Varying a nanobody against a pyridoxamine 5'-phosphate oxidase domain protein

The starting design was a 125-residue nanobody that sat across two helical stretches and a neighbouring loop of its target, a pyridoxamine 5'-phosphate oxidase N-terminal domain-containing protein. All structures and binding changes described here were computed, not measured.

Target sequence: MKDQTLGSAVRDRLATERIAWLCTLRPDGSPHVTPVWFVFVRDTWWIGAERTSVKLRNVENDARVSLALEGGEAPVVAEGRAKVWHVPPDGSPQPAAGQPAAGAAGPGSAAVPPDVAAAFIAKYDWDATASPPSARGRVLFEVPVGRWLLAGTAQ

Starting nanobody: EVQLLESGGGEVQPGGSLRLSCAASGFTFSTSSMSWYRQAPGKQREWVSTITKKGKILYAESVKGRFTISRDNAKNTLYLQMSSLRAEDTAVYYCAKLAYRSRSGPLKTENGYYWGQGTLVTVKP

Predicted structure:
Amino acid sequence: MKDQTLGSAVRDRLATERIAWLCTLRPDGSPHVTPVWFVFVRDTWWIGAERTSVKLRNVENDARVSLALEGGEAPVVAEGRAKVWHVPPDGSPQPAAGQPAAGAAGPGSAAVPPDVAAAFIAKYDWDATASPPSARGRVLFEVPVGRWLLAGTAQ
Amino acid sequence: EVQLLESGGGEVQPGGSLRLSCAASGFTFSTSSMSWYRQAPGKQREWVSTITKKGKILYAESVKGRFTISRDNAKNTLYLQMSSLRAEDTAVYYCAKLAYRSRSGPLKTENGYYWGQGTLVTVKP
Repeated sequence: MKDQTLGSAVRDRLATERIAWLCTLRPDGSPHVTPVWFVFVRDTWWIGAERTSVKLRNVENDARVSLALEGGEAPVVAEGRAKVWHVPPDGSPQPAAGQPAAGAAGPGSAAVPPDVAAAFIAKYDWDATASPPSARGRVLFEVPVGRWLLAGTAQ
Repeated sequence: EVQLLESGGGEVQPGGSLRLSCAASGFTFSTSSMSWYRQAPGKQREWVSTITKKGKILYAESVKGRFTISRDNAKNTLYLQMSSLRAEDTAVYYCAKLAYRSRSGPLKTENGYYWGQGTLVTVKP
């Protein structure tokens, strides 16, 4: 067992701050940076995204990502590899259990962990287990922390 | 000032039942998602259940079918009805609310949540 060396102030920010900046890699290796909603559960970043987003295509091609909170005076920056969870639209047929997503493979579709879903509801009043019938669809990225570049103390 | 006050813990035989309560004050209870967590000796605090402001309910797999979360918005009280208790349910149980962070400055929180003092549940071996 290992409790990370994160200070309590950093853990408070990860729980309560609403915006992180996600850096992904385009197929040509160029960077792509967008703001995202996230929760931090079990030392893992969970990020909401739409199925049609550029960040999903990037992650499916190259799972390496970087994440930063806002507020660079006490910076929080992490790196990791994203795993993709596909959330099917409400009322659609469920895909076969255990089918992996292409690229940055995750546990497959639909079975969002309930503690993660509870965290998104608490933070954003947003039900990550539901995807209204729309053309866009919903995905989550699971990003276990590979390393902390900055953990609340500037260098 | 956010306050959360748990009660209802105690000793119980395996297979027994307990009902925990959490009296809340210092915030608008009816518009907040509320959670129960627990911490067994020597272990990390773990999520047990959440009830949303609209009444959607989520449970940890280890308690599903045995525990029932509920809320009474008129009394600002969160409940956890526990049944079919097992030795592994022995823990201090905490009522929790996520803090809202819209301004600079420290919050009186731990890991982003306001916690109560906890109430001990002991399931005898």

Numbering runs sequentially along each chain, without an antibody scheme. The binder's framework residue W47 and CDR2 residues T50, T52 and L58 rested on the target helix running from P114 to K123. Binder K53 and K56 formed salt bridges with target loop residues D125 and D127. CDR3 met the other helical stretch, around target D12 and T16, and its L98 spanned the two. Each candidate was made from the best design so far, the incumbent, and compared with it.

The first candidate carried T52L, replacing a CDR2 threonine that lay against target I121. The result was a large predicted loss. The nanobody could no longer be placed reliably, so any explanation, such as crowding by the bigger leucine, was tentative.

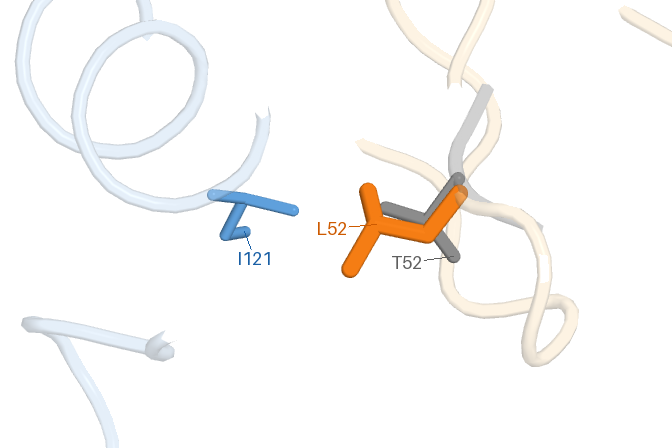
T52L beside target I121, with the old side chain in gray, the new one in orange and the target in blue. Only one of the repeated predictions is pictured each time, with dashes for its possible hydrogen bonds; a bond that most other predictions lack is treated as absent in the text.

Next, S33A changed a CDR1 serine that grazed target I121 and A122, while Y100R changed a CDR3 tyrosine with no stable contact. The pair gave a predicted gain and became the incumbent. A33 still only grazed the helix and R100 found no partner. Alanine may have suited the nonpolar patch better, but neither mutation could be credited alone.

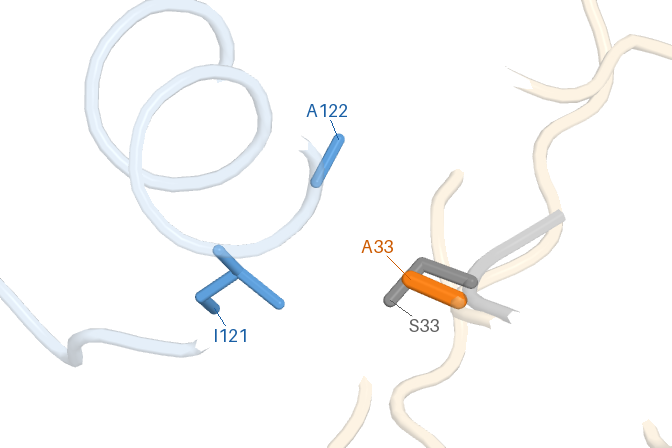
S33A with target I121 and A122.

K53I replaced the lysine paired with target D125, and Y113F removed the hydroxyl from a CDR3 tyrosine that brushed target A122. A large predicted loss followed. I53 made only faint contact with D125, and F113 had no lasting contact. Isoleucine cannot balance an aspartate's charge, making the broken salt bridge a plausible cause, though the missing hydroxyl may also have mattered.

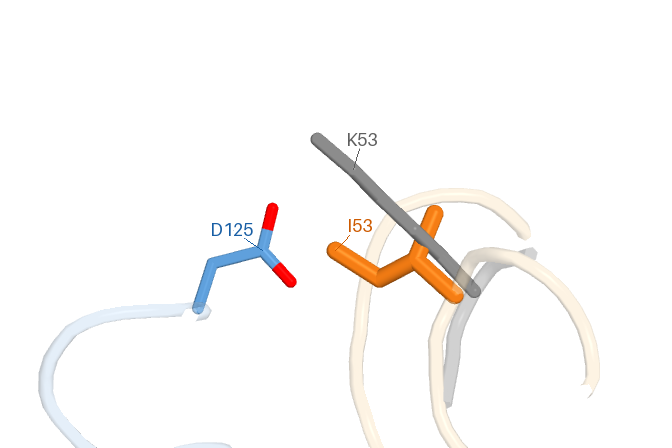
K53I with target D125.

L98F altered the leucine nestled among target A15, A122 and K123, together with Y113G at the tyrosine bordering A122. This candidate suffered a large predicted loss. The nanobody shifted, F98 kept only A122, and binder L107 came to rest on target T16. The rigid ring may have fitted poorly between the helices, or glycine may have loosened CDR3.

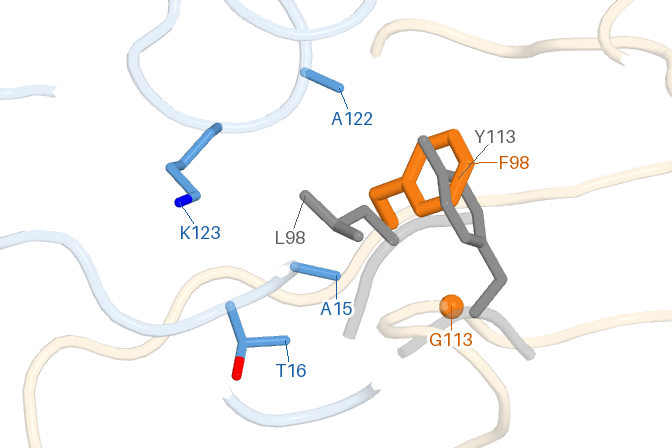
L98F and Y113G with target A15, T16, A122 and K123.

Y113I changed only the tyrosine that lightly touched target A122. The predicted loss was large, and no dependable pose emerged. So faint a contact hardly explained this, which suggested that the tyrosine helped hold CDR3 in shape.

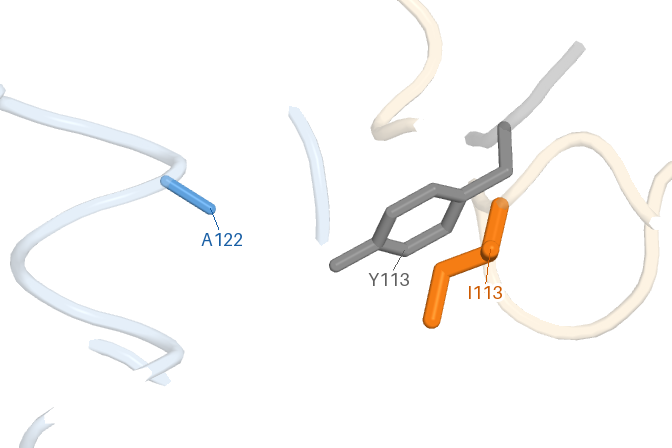
Y113I with target A122.

T52L was then applied to the incumbent carrying A33 and R100, where the threonine still rested on target I121. It produced a large predicted loss here too. This time L52 could be seen against I121, so keeping a contact was not enough. The space was probably too tight for leucine.

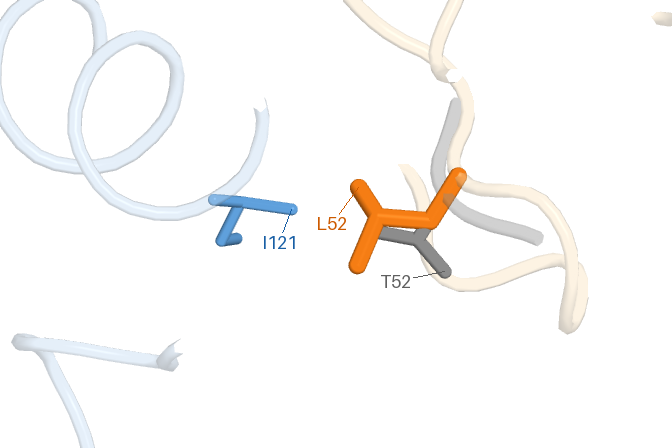
T52L with target I121.

L98V shortened the side chain that reached target A15, A122 and K123. On its own it caused a large predicted loss. V98 held only A122. Valine is also hydrophobic, so the likely shortfall was reach: it no longer linked the two helices.

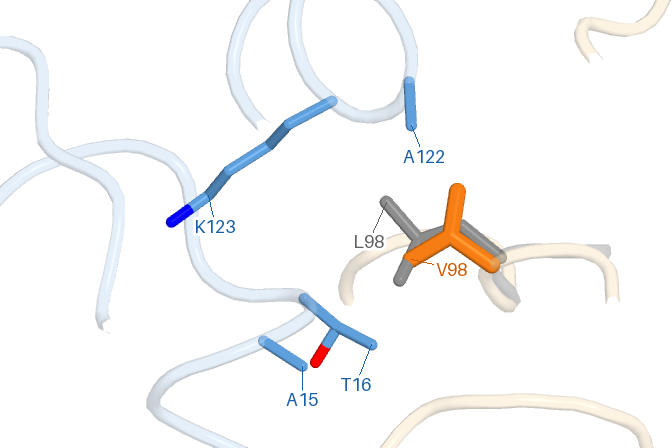
L98V with target A15, T16, A122 and K123.

I57T replaced a CDR2 isoleucine that had no consistent contact with the target. It brought a predicted gain and was carried forward. T57 made no steady contact either, and neighbouring K56 stopped packing against target D127. The contacts did not account for the improvement.

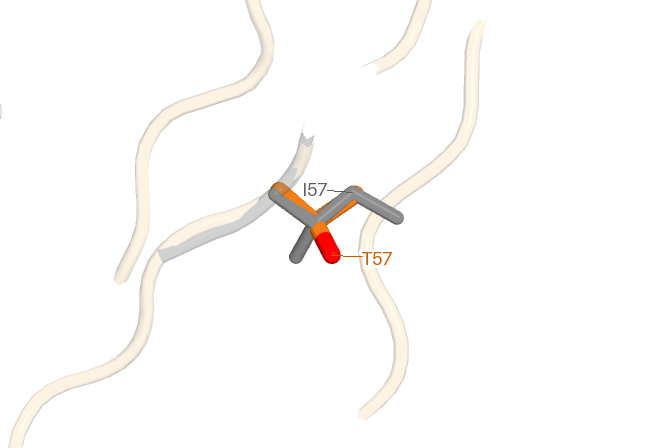
I57T, with no target residue near enough to be drawn.

Two CDR3 mutations came together in A99L and T109A, where the old residues skimmed target T16 and D12, respectively. The outcome was a large predicted loss. L99 pressed more fully on T16, while A109 lost touch with D12. Added bulk or the missing threonine may have disturbed the loop, showing that extra packing need not improve a prediction.

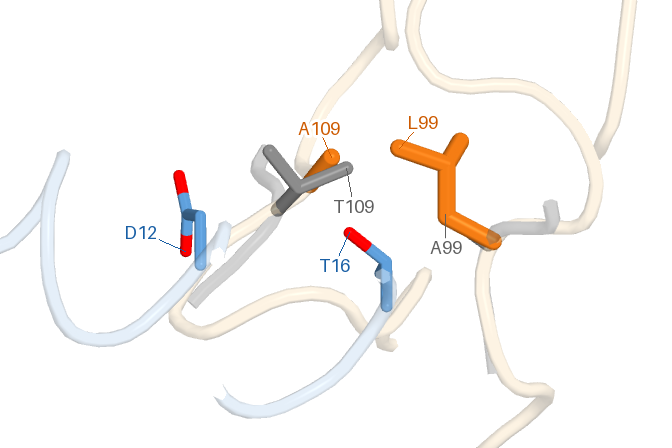
A99L and T109A with target D12 and T16.

A33D put an aspartate in place of the alanine at the edge of target I121 and A122. It led to a predicted loss. D33 kept those light contacts, but binder K53 no longer packed against target D125. A negative charge was probably unwelcome beside two nonpolar side chains.

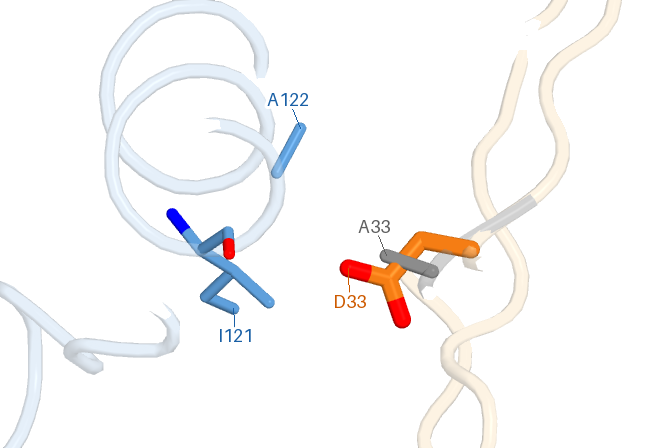
A33D with target I121 and A122.

L58F enlarged a CDR2 leucine lying on target A117, A118 and I121, and R101Q neutralized a CDR3 arginine that by then only brushed target T16. Predicted binding was about level, so the incumbent stayed. F58 lost A118, whereas Q101 packed against target T16 and E17 and hydrogen-bonded to the backbone of R18. Binder K56 also regained its packing on target D127. These changes may have offset one another, or each may have mattered little.

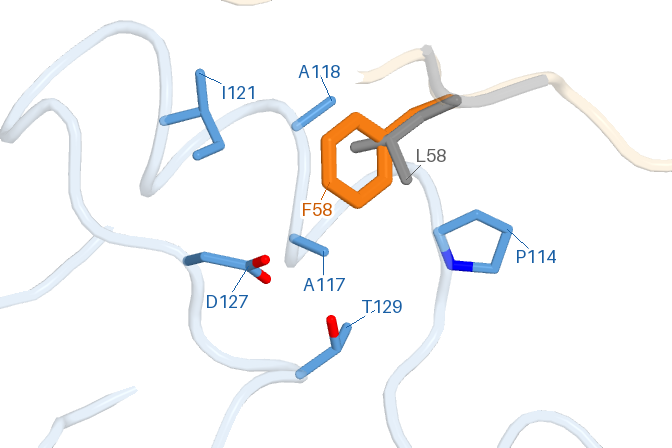
L58F with target residues including A117, A118 and I121.

T52S trimmed a methyl group from the threonine on target I121, and R100S replaced an arginine with no regular partner. A predicted gain made this the new incumbent. S52 only grazed target I121 and D125, and S100 had no steady contact, but binder A33 now packed against I121 and A122. The smaller residue at 52 may have let the helix settle closer, consistent with the losses for leucine, although R100S could have contributed.

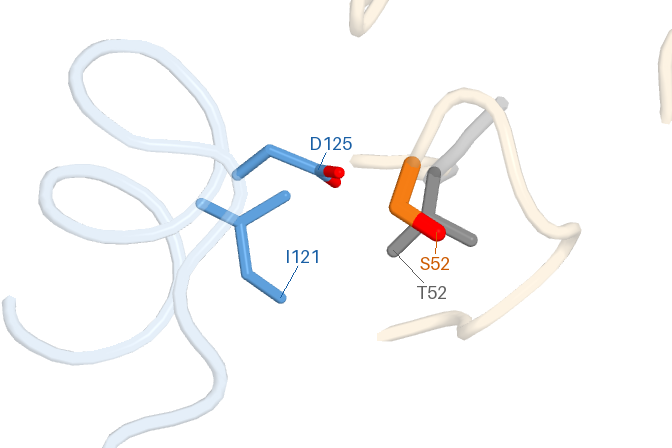
T52S with target I121 and D125.

L98D introduced a charge at the leucine contacting target A15, A122 and K123. The candidate showed a predicted loss. D98 kept A122 and K123 but not A15, and binder G112 lost its backbone hydrogen bond to target D12. Binder S100 gained packing on target T16 and R18 and a hydrogen bond to R18, perhaps softening the effect. As with phenylalanine and valine, the missing link to A15 was a likely weakness.

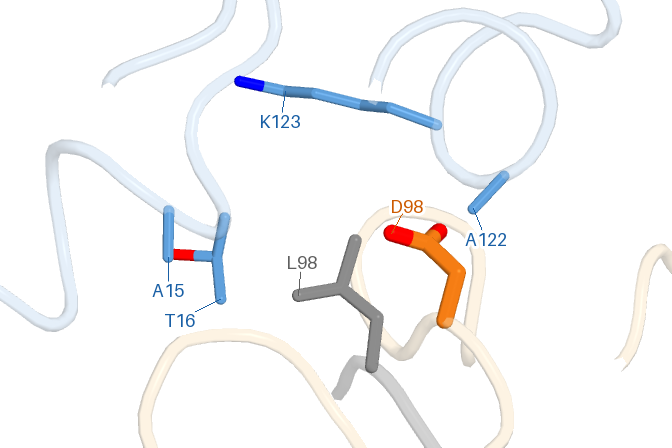
L98D with target A15, T16, A122 and K123.

S102R and E110R added positive charge to CDR3, at a serine without stable contact and a glutamate that just reached target D12. The prediction hardly moved, and neither was kept. R102 found no steady partner and R110 remained at the fringe of D12, apparently too loosely placed for the opposite charges to help.

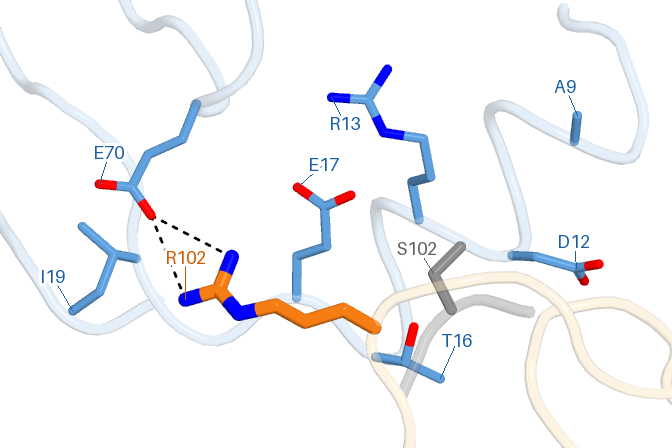
S102R with target residues including D12, R13, T16 and E17.

S102F placed an aromatic ring at the same unengaged serine. With no real predicted change, the incumbent remained. F102 made no lasting contact, and binder R101 came near the like-charged target R18. Position 102 seemed tolerant because it took little part in the interface.

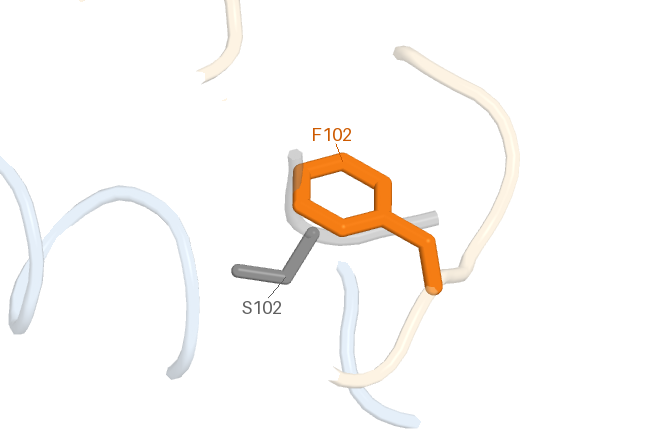
S102F, with the old binder laid onto the new pose and no target residue near enough to be drawn.

K53R exchanged the lysine that packed against and formed a salt bridge with target D125, and N111A shortened a CDR3 asparagine whose backbone hydrogen-bonded to target D12. Predicted binding was essentially unchanged, and the pair was not adopted. R53 kept the packing without the salt bridge, suggesting that the bridge itself was not indispensable. A111 preserved the hydrogen bond, as expected for a backbone interaction.

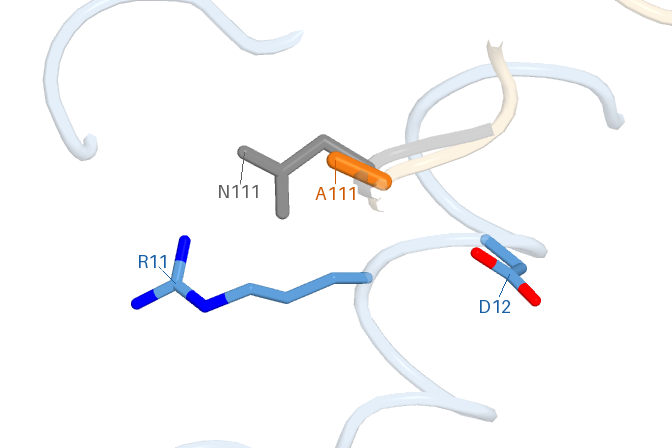
N111A with target R11 and D12.

The best design overall carried S33A, T52S, I57T and Y100S. It showed a large predicted gain over the start, with a confidently modelled interface.

Final nanobody: EVQLLESGGGEVQPGGSLRLSCAASGFTFSTSAMSWYRQAPGKQREWVSTISKKGKTLYAESVKGRFTISRDNAKNTLYLQMSSLRAEDTAVYYCAKLASRSRSGPLKTENGYYWGQGTLVTVKP

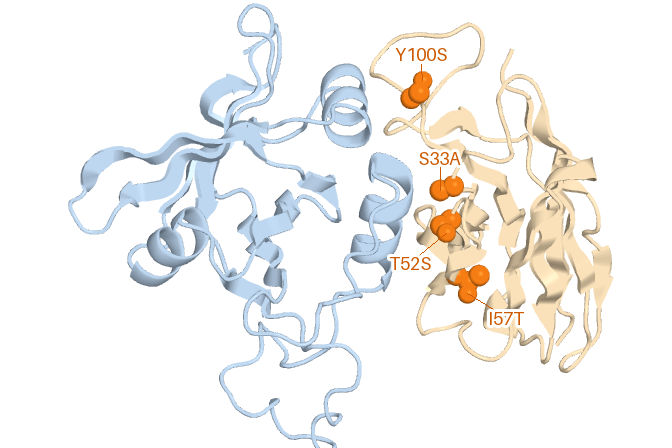
The final complex, with the target in pale blue, the binder in pale orange and side chains that differ from the start as orange spheres.

Against this target, the predictions favored a largely nonpolar surface on the P114 to K123 helix, supplied by binder A33, W47, T50 and L58, with a small residue such as serine at 52. They preferred leucine at 98, the only residue tried there that also reached target A15. At the acidic loop they favored positive side chains, with binder K53 on target D125 and binder K56 on target D127 and T129, while the backbone of binder residues 111 and 112 held target D12. They argued against leucine at 52, aspartate at 33, and replacing L98 or the lightly contacting Y113, whereas position 102 left room for variation.